# A minibinder against a ribosomal protein eL8/eL30/eS12/Gadd45 domain

The target was the ribosomal protein eL8/eL30/eS12/Gadd45 domain-containing protein from Eubacteriales.

Target sequence: MENNLLAFIGLMKKAGSLAIGGENAYDAARTHKARLMVLAQNAGDNTMGQAQAVAKQYQVPHITLPCSKEELGGALGMRECAAFAVTDTGFALSLCRKCQMEETAQALSERLAREKKRKQKKIDRAQGKGAGSHRRKGGI

Starting sequence of the 91-residue minibinder: SEEERRREMERRAEELAEIYRKLSPSKRDDFEDYFVLTLVALDVSPDRAREYYRRYKEDPSPETFASIAREAPGEEAADLLLSIAEKLEDQ

In silico complex, binder last:
């Protein structure tokens, strides 16, 4: 019983971490905001093909959930949803783990680690935590 | 390693506390909902999740979050809650 999967998708919407619907998902990929492209198991052939092609073009991983578009719609407050993008790496990783998508989860985990390192380097520089390189104006 | 993961979680707890203290009262009410829902989505019972938030609300410090993290999936929760807090701050 994976009722927690649909609840987690609802949480992602509430947190503003989804681009819902094919057009919004593809725009998120084109603007480098998408971290994961997600498809319903019964997405139509055109939607499936387009979502996968956009994901490949913009190097966004994609998965297909064990959920119908009607079930995803219900979790999102809509009649149906065949595709959406996740725009937050942590949420994308957690979703892949809940669905046991191990290879995709590993790739997202590595991305998340890089994001954390870049953020930490910015914090350290803002706090002046570097080597004691002190530049004197009178170096002449 | 376990020591590197602990230090990373402590840094996240510090960032979260900083943002939480800056949030307006209405944004803190929103954050309460996200805090509880995030922990529930990570398989914490609703009653435990609400107790953890009560504890955090009374003392929103990195130490309080670390105590919660020892009892719950703290590293994953910290990443998700930080993302949410940052979005709330930007509004």
């Amino acid at each position: 019983m994976e009722n927690n999967l649909l609840a987690f998708i609802g949480l992602m919407k509430k947190a503003g971490s989804l681009a819902i619907g094919g057009e919004n998902a593809y725009d998120a990929a084109r603007t480098h905001k998408a971290r994961l492209m997600v498809l319903a198991q019964n997405a139509g052939d055109n939607t499936m093909g387009q979502a996968q092609a956009v994901a490949k073009q913009y190097q966004v991983p994609h998965i297909t959930l064990p959920c119908s578009k009607e079930e995803l719609g219900g979790a999102l407050g809509m009649r149906e949803c065949a595709a959406f993008a996740v725009t937050d790496t942590g949420f994308a990783l957690s979703l892949c783990r809940k669905c046991q998508m191990e290879e995709t989860a590993q790739a997202l985990s590595e991305r998340l680690a890089r994001e954390k390192k870049r953020k930490q380097k910015k914090i350290d520089r803002a706090q002046g935590k570097g080597a004691g390189s002190h530049r004197r104006k009178g170096g002449i | 390693s376990e020591e590197e993961r602990r230090r990373e979680m402590e840094r996240r707890a510090e960032e979260l506390a900083e943002i939480y203290r800056k949030l307006s009262p209405s944004k803190r009410d929103d954050f309460e909902d996200y805090f509880v829902l995030t922990l529930v989505a990570l398989d914490v019972s609703p009653d435990r999740a609400r107790e953890y938030y009560r504890r955090y609300k009374e003392d929103p410090s990195p130490e309080t979050f670390a105590s919660i993290a020892r009892e719950a999936p703290g590293e994953e929760a910290a990443d998700l809650l930080l993302s949410i807090a940052e979005k709330l701050e930007d509004q």

All structures and effects on binding described here were computed by a structure prediction model, and none was measured in a laboratory.

## Helix 5 and the neighboring helices

Trial 1 combined R11T, T38Q and E86Y, and predicted binding was much weaker than for the starting design. Binder R11 had hydrogen-bonded to target Q120, binder T38 had grazed target L11, and binder E86 had formed a salt bridge with target K119. The variant could not be placed reliably on the target. Losing the charge pair may have hurt, but the mutations could not be judged separately.

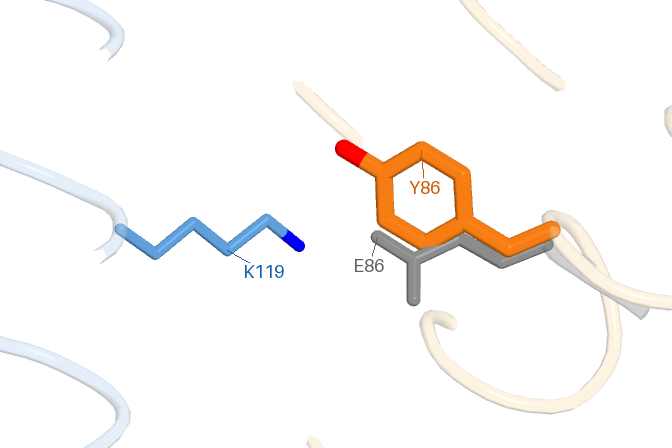
Binder E86Y near target K119, with the variant laid onto the earlier pose, the old side chain in gray, the new one in orange and the target in blue. Each close-up shows one of several predicted models, with close polar atoms joined by dashes; only those that persist from model to model count as bonds in the text.

Trial 2 made L80V in helix 5, which ranked far lower than the start. Binder L80 had rested against target F8, G90 and F91, and with valine no dependable pose emerged. Valine is also hydrophobic, but it is shorter and less suited to a helix, so it probably failed to reach across this aromatic patch.

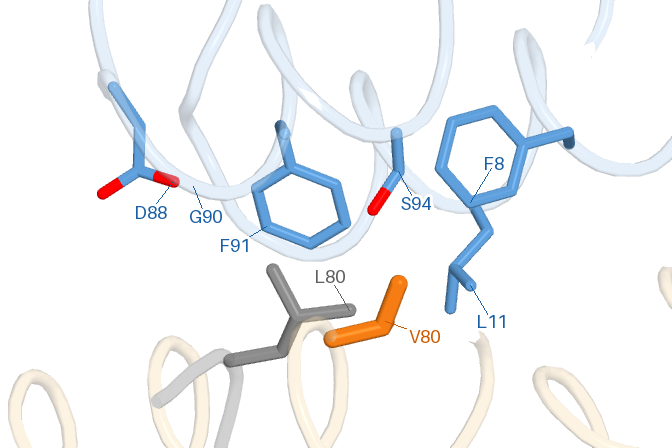
Binder L80V with target F8, L11, D88, G90, F91 and S94.

In trial 3, S83T was computed to be unfavorable. Binder S83 had hydrogen-bonded to target D88, whereas the variant's placement was uncertain. Threonine retains the hydroxyl, so its extra methyl group may have crowded the site or strained helix 5. The starting design remained the current lead.

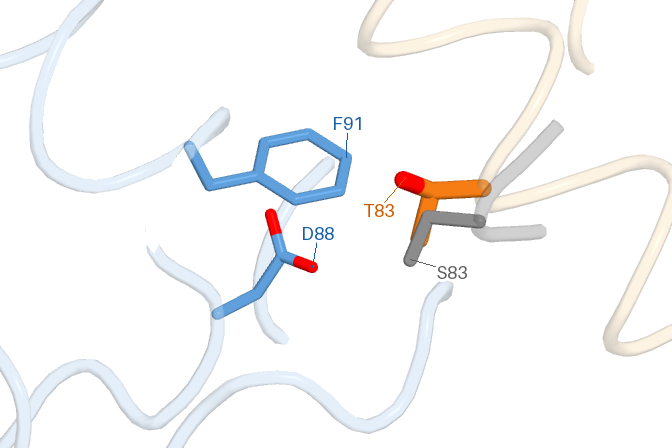
Binder S83T beside target D88 and F91.

## Helix 1 and the target's K116 helix

Trial 4 introduced E8D, and the design was predicted to bind much more tightly. Binder E8 had simply lain against target K116, while D8 kept that contact and added a salt bridge to it. Both side chains are negative, so the shorter one presumably held its carboxylate in a better position for the lysine. This variant became the current lead.

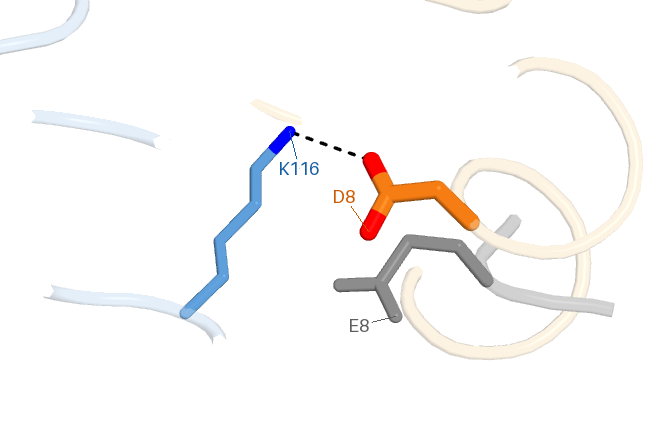
Binder E8D next to target K116.

Trial 5 added R11F and ranked lower. In the current lead, binder R11 only brushed target Q120, whereas F11 packed against target Q120 and I123. Elsewhere, binder Y34 lost its packing with target A15, and binder K87 lost its hydrogen bond to target S17. Those losses may have outweighed the local gain, a reason to inspect the whole interface after any mutation.

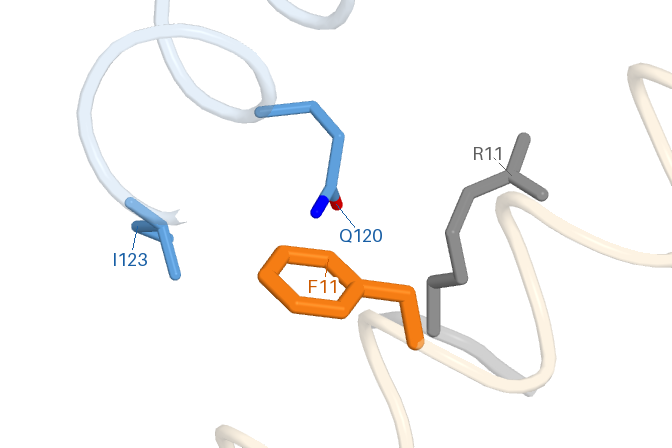
Binder R11F with target Q120 and I123.

## Contacts along helices 2 and 5

Trial 6 brought together A69V, S83G and K87R, with much weaker predicted binding. Binder A69 had no persistent target contact. Binder S83 had hydrogen-bonded to target D88, and binder K87 to target S17 and the backbone of target A15. No reliable pose was found for the variant. Glycine removes the hydroxyl and tends to loosen helices, making S83G a plausible but unproven contributor.

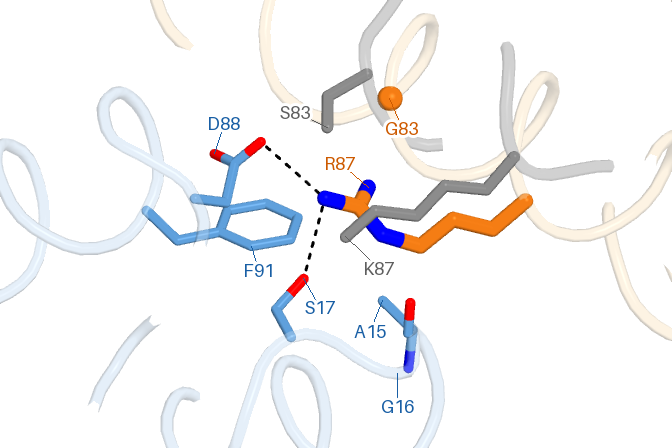
Binder K87R and S83G with target A15, G16, S17, D88 and F91.

Trial 7 tested E76S, which was computed to be strongly unfavorable. Binder E76 had made a hydrogen bond to target S94 and a salt bridge with target R97, and without it the complex was poorly defined. Serine can hydrogen-bond, but it lacks the reach and negative charge that this position apparently needed.

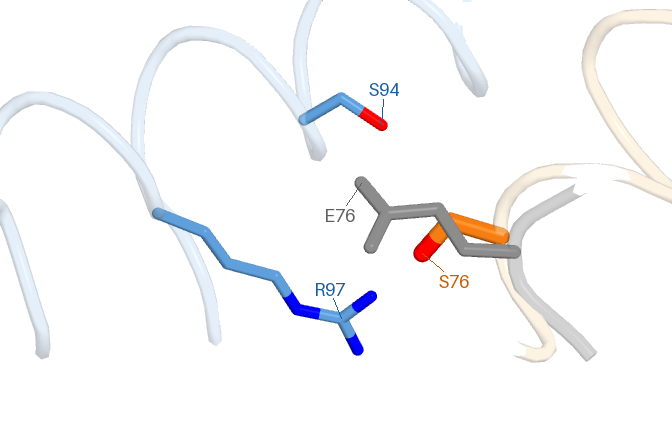
Binder E76S, laid onto the earlier pose, near target S94 and R97.

With L37I in trial 8, the design ranked far lower. Binder L37, in helix 2, had packed against target K14, while isoleucine contacted target L11 instead. Lysine's long hydrocarbon stem offers a useful nonpolar surface, and isoleucine, which branches closer to the backbone, may have been poorly shaped to cover it. The contact swap alone did not account for so large a drop.

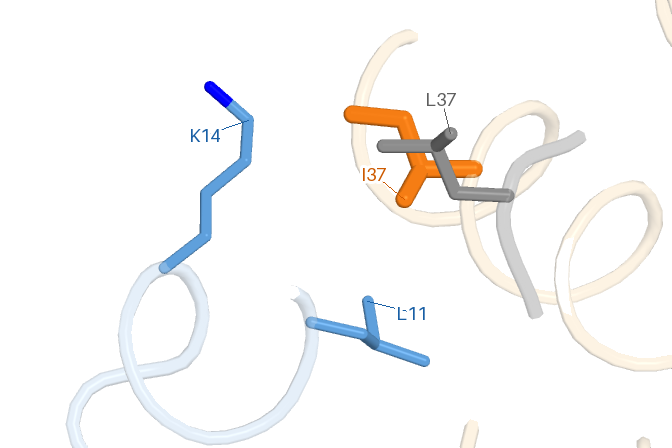
Binder L37I with target L11 and K14.

Trial 9 combined D8S, D33S and E86G and was predicted to bind much more weakly. Binder D8 and E86 had formed salt bridges with target K116 and K119, respectively, and binder D33 had lightly touched target K14. The variant had no trustworthy pose. Each mutation removed an acid near a target lysine, so reduced charge complementarity was a reasonable explanation for the set.

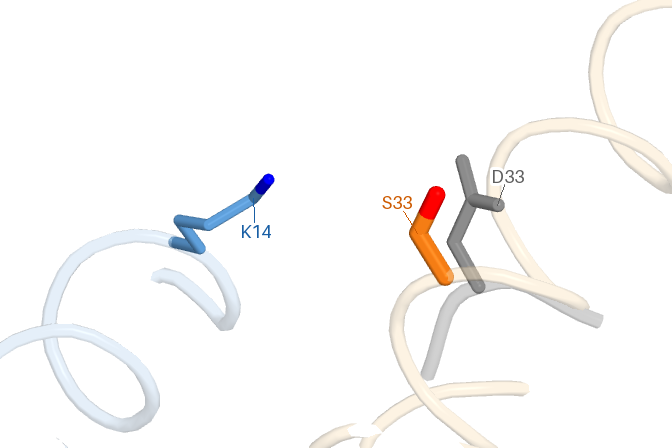
Binder D33S near target K14.

## Around the target's G90 helix

In trial 10, D79I made predicted binding stronger. Binder D79 had formed a salt bridge with target K116, whereas I79 settled against target G90. Glycine has no side chain, and a bulky nonpolar neighbor can cover the backbone it leaves exposed, which may explain the gain.

The surroundings shifted too. Binder E15 switched its salt bridge from target K119 to K116, perhaps compensating for the missing aspartate. Binder L80 lost contact with target G90, binder K87 lost its bond to the backbone of target A15, and binder R5 and R11 approached like charges at target R97 and K116, respectively. Despite these apparent costs, D79I joined E8D in the current lead.

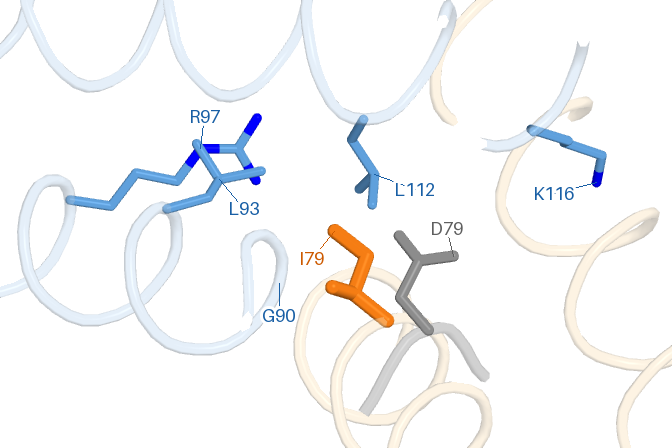
Binder D79I with target G90, L93, R97, L112 and K116.

Trial 11 made A41K, D43V and E76K, and ranked far lower. Binder A41 had touched target F8 and bonded through its backbone to target N4 and K98. Binder D43 had also bonded to target N4, while binder E76 engaged target S94 and R97. The variant could not be positioned with confidence. A positive charge facing target R97 and a long lysine in alanine's small space were both plausible problems, though neither was isolated.

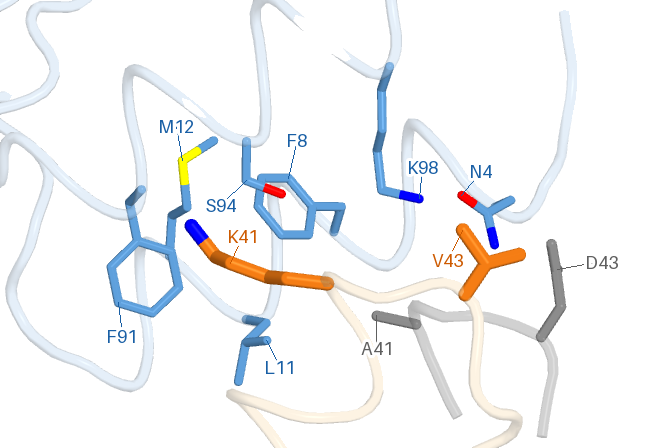
Binder A41K and D43V, laid onto the earlier pose, with target residues including N4, F8, F91 and K98.

Trial 12 combined E15N, L37I and the reversion I79D, and predicted binding was much weaker. In the current lead, binder E15 paired with target K116, binder L37 lay against target K14, and binder I79 covered target G90. The new pose was too uncertain to interpret. The result agreed with the earlier single mutations at positions 37 and 79, leaving the effect of E15N unknown.

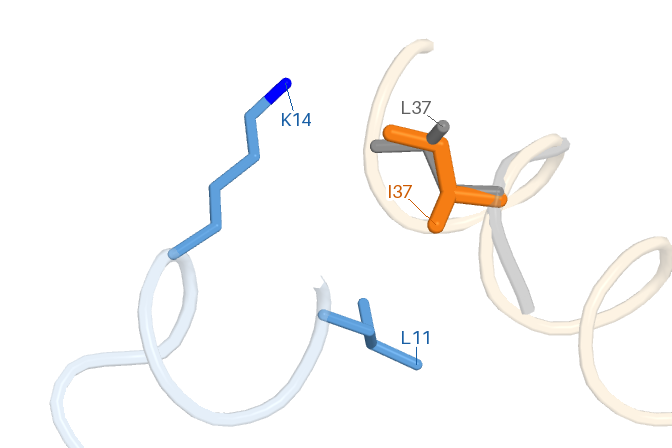
Binder L37I beside target L11 and K14.

## The faces of helices 1 and 2

Trial 13 introduced R11F, S26G and A41S, a combination computed to be favorable. Binder R11 had sat near the like charge of target K116, while F11 packed against target K116 and Q120. Binder position 26 had no lasting target contact before or after. Binder S41 kept alanine's contact with target F8 and its backbone bond to target K98, but not the bond to target N4. Elsewhere, binder D8 regained a salt bridge with target K116, binder E15 returned to target K119, and binder R5 was no longer close to target R97.

R11F alone had ranked lower in trial 5. It may have become useful once D79I left the arginine near a like charge, or the accompanying mutations may have supplied the benefit. All three were carried forward in the current lead.

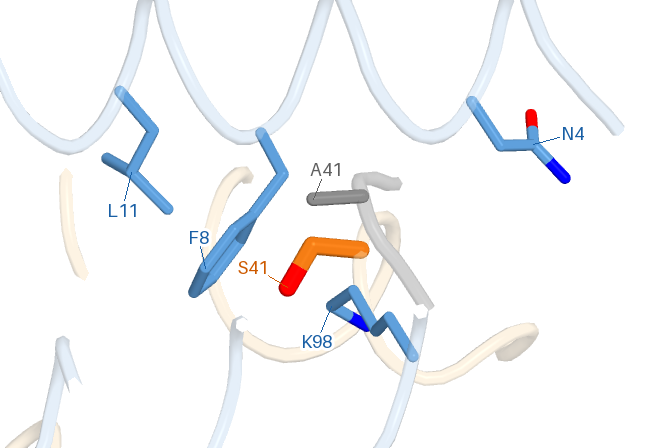
Binder A41S with target N4, F8, L11 and K98.

Trial 14 made D30E, and predicted binding was essentially unchanged. Neither acid at this helix 2 position made a consistent contact with the target, so the added length probably had little to act on. The current lead kept D30.

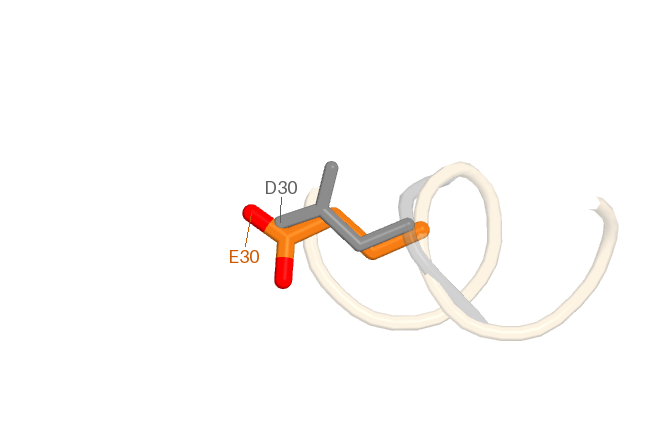
Binder D30E, with no target residue close enough to be drawn.

In trial 15, F11Y, R12L and E86D together ranked far lower. Binder Y11 kept the contact with target Q120 and added a hydrogen bond there, but lost phenylalanine's packing against target K116. Binder L12 now lay against that lysine, where R12 had only skimmed target L112 and K116. Binder D86 preserved the salt bridge with target K119, but binder D8 lost its bridge to target K116. The rearrangement around target K116 may have been the cost, although no single mutation could be blamed.

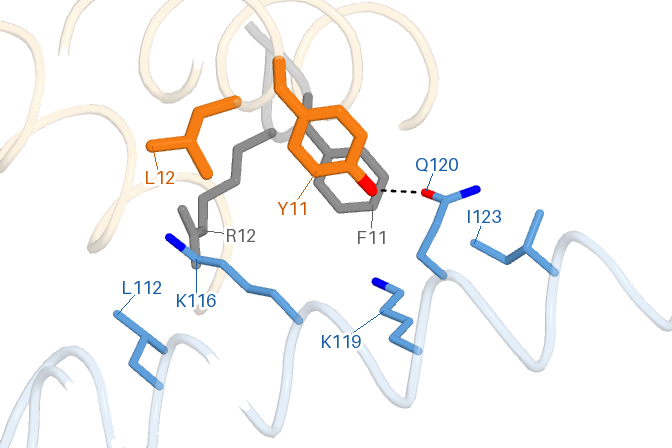
Binder F11Y and R12L with target L112, K116, K119, Q120 and I123.

Trial 16 tested Y34L, and the design was predicted to bind more tightly. Binder Y34 had contacted target L11, K14 and A15 and hydrogen-bonded to the backbone of that lysine. Leucine retained only the packing against target K14 and A15. Binder L37 also lost a contact with target L11, and binder E76 its salt bridge with target R97. In exchange, binder S83 and K87 gained packing against target F91 and G16, respectively. The smaller side chain may have let helix 5 seat better, and Y34L entered the current lead.

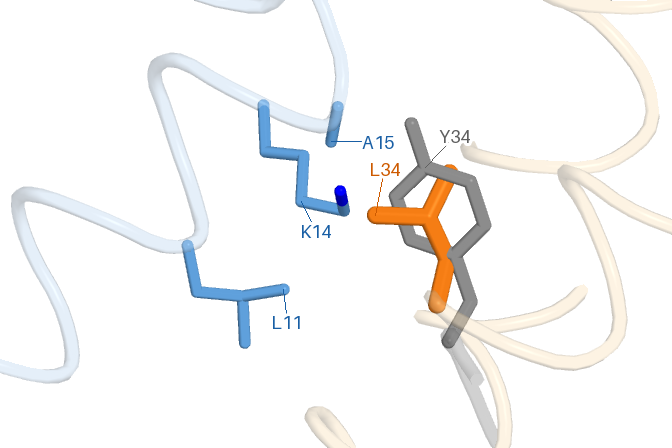
Binder Y34L with target L11, K14 and A15.

## The aromatic patch at target F8 and F91

Trial 17 made L80Q, which was computed to be highly unfavorable. Binder L80 had nestled against target F8, F91 and S94, and glutamine left no well-defined complex. Burying a polar amide against phenylalanine rings probably cost interactions with water that the site could not replace.

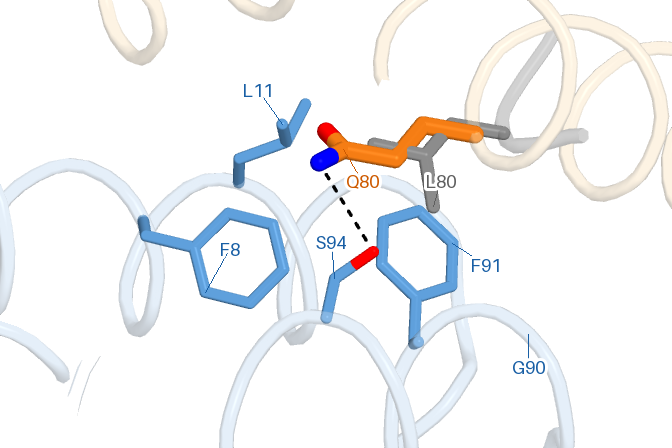
Binder L80Q with target F8, L11, G90, F91 and S94.

Trial 18 made L80H, and predicted binding was much weaker. Like leucine, binder H80 packed against target F8 and F91, and it also hydrogen-bonded to target S94. Binder D43 gained a bond to target N4, but binder F11 lost contact with target K119 and I123, and binder L34 with target A15. The flat, polar ring may have fitted poorly and shifted the binder, at a cost the new hydrogen bonds did not repay.

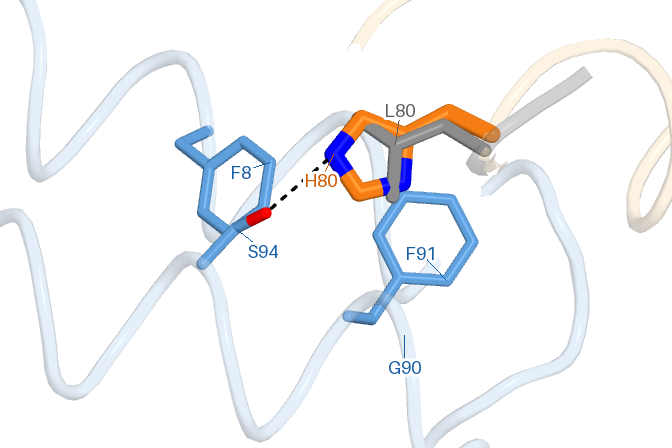
Binder L80H with target F8, G90, F91 and S94.

## The whole interface

The best design was the one from trial 16, carrying E8D, R11F, S26G, Y34L, A41S and D79I. It ranked far higher than the start, and its interface was predicted with confidence.

Final sequence: SEEERRRDMEFRAEELAEIYRKLSPGKRDDFEDLFVLTLVSLDVSPDRAREYYRRYKEDPSPETFASIAREAPGEEAAILLLSIAEKLEDQ

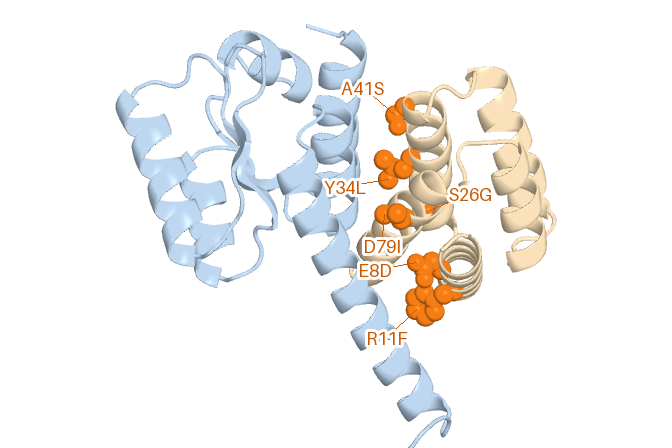
The final complex, with the target in pale blue, the binder in pale orange and the side chains that differ from the start as orange spheres.

The predictions favored a nonpolar center on helix 5, with binder L80 against target F8, F91 and S94, binder I84 against target F91, and binder I79 over target G90 and L112. Polar contacts surrounded it: binder E76 bonded to target S94, binder S83 to target D88, binder E86 to target K119, and binder K87 to the backbone of target G16. Single mutations supported glutamate at 76, isoleucine at 79, leucine at 80 and serine at 83. Binder positions 86 and 87 were changed only in combinations, and 84 was never varied.

On helix 2, the predictions favored leucines at binder positions 34 and 37 against target K14, with L34 also covering target A15. Small residues at binder position 41 allowed a backbone bond to target K98. On helix 1, they favored a short acid at binder position 8 facing target K116. Binder F11 lay along target K116, K119, Q120 and I123, although its value remained tied to the mutations around it.

The changes to avoid, by these predictions, were a shorter or polar side chain at binder position 80, branching near the backbone at 37 or 83, and loss of the long acid at 76. Removing several acids that faced target lysines at once was also disfavored. Overall, the predictions favored side chains of fitting length and shape, and an added hydrogen bond did not ensure a higher rank.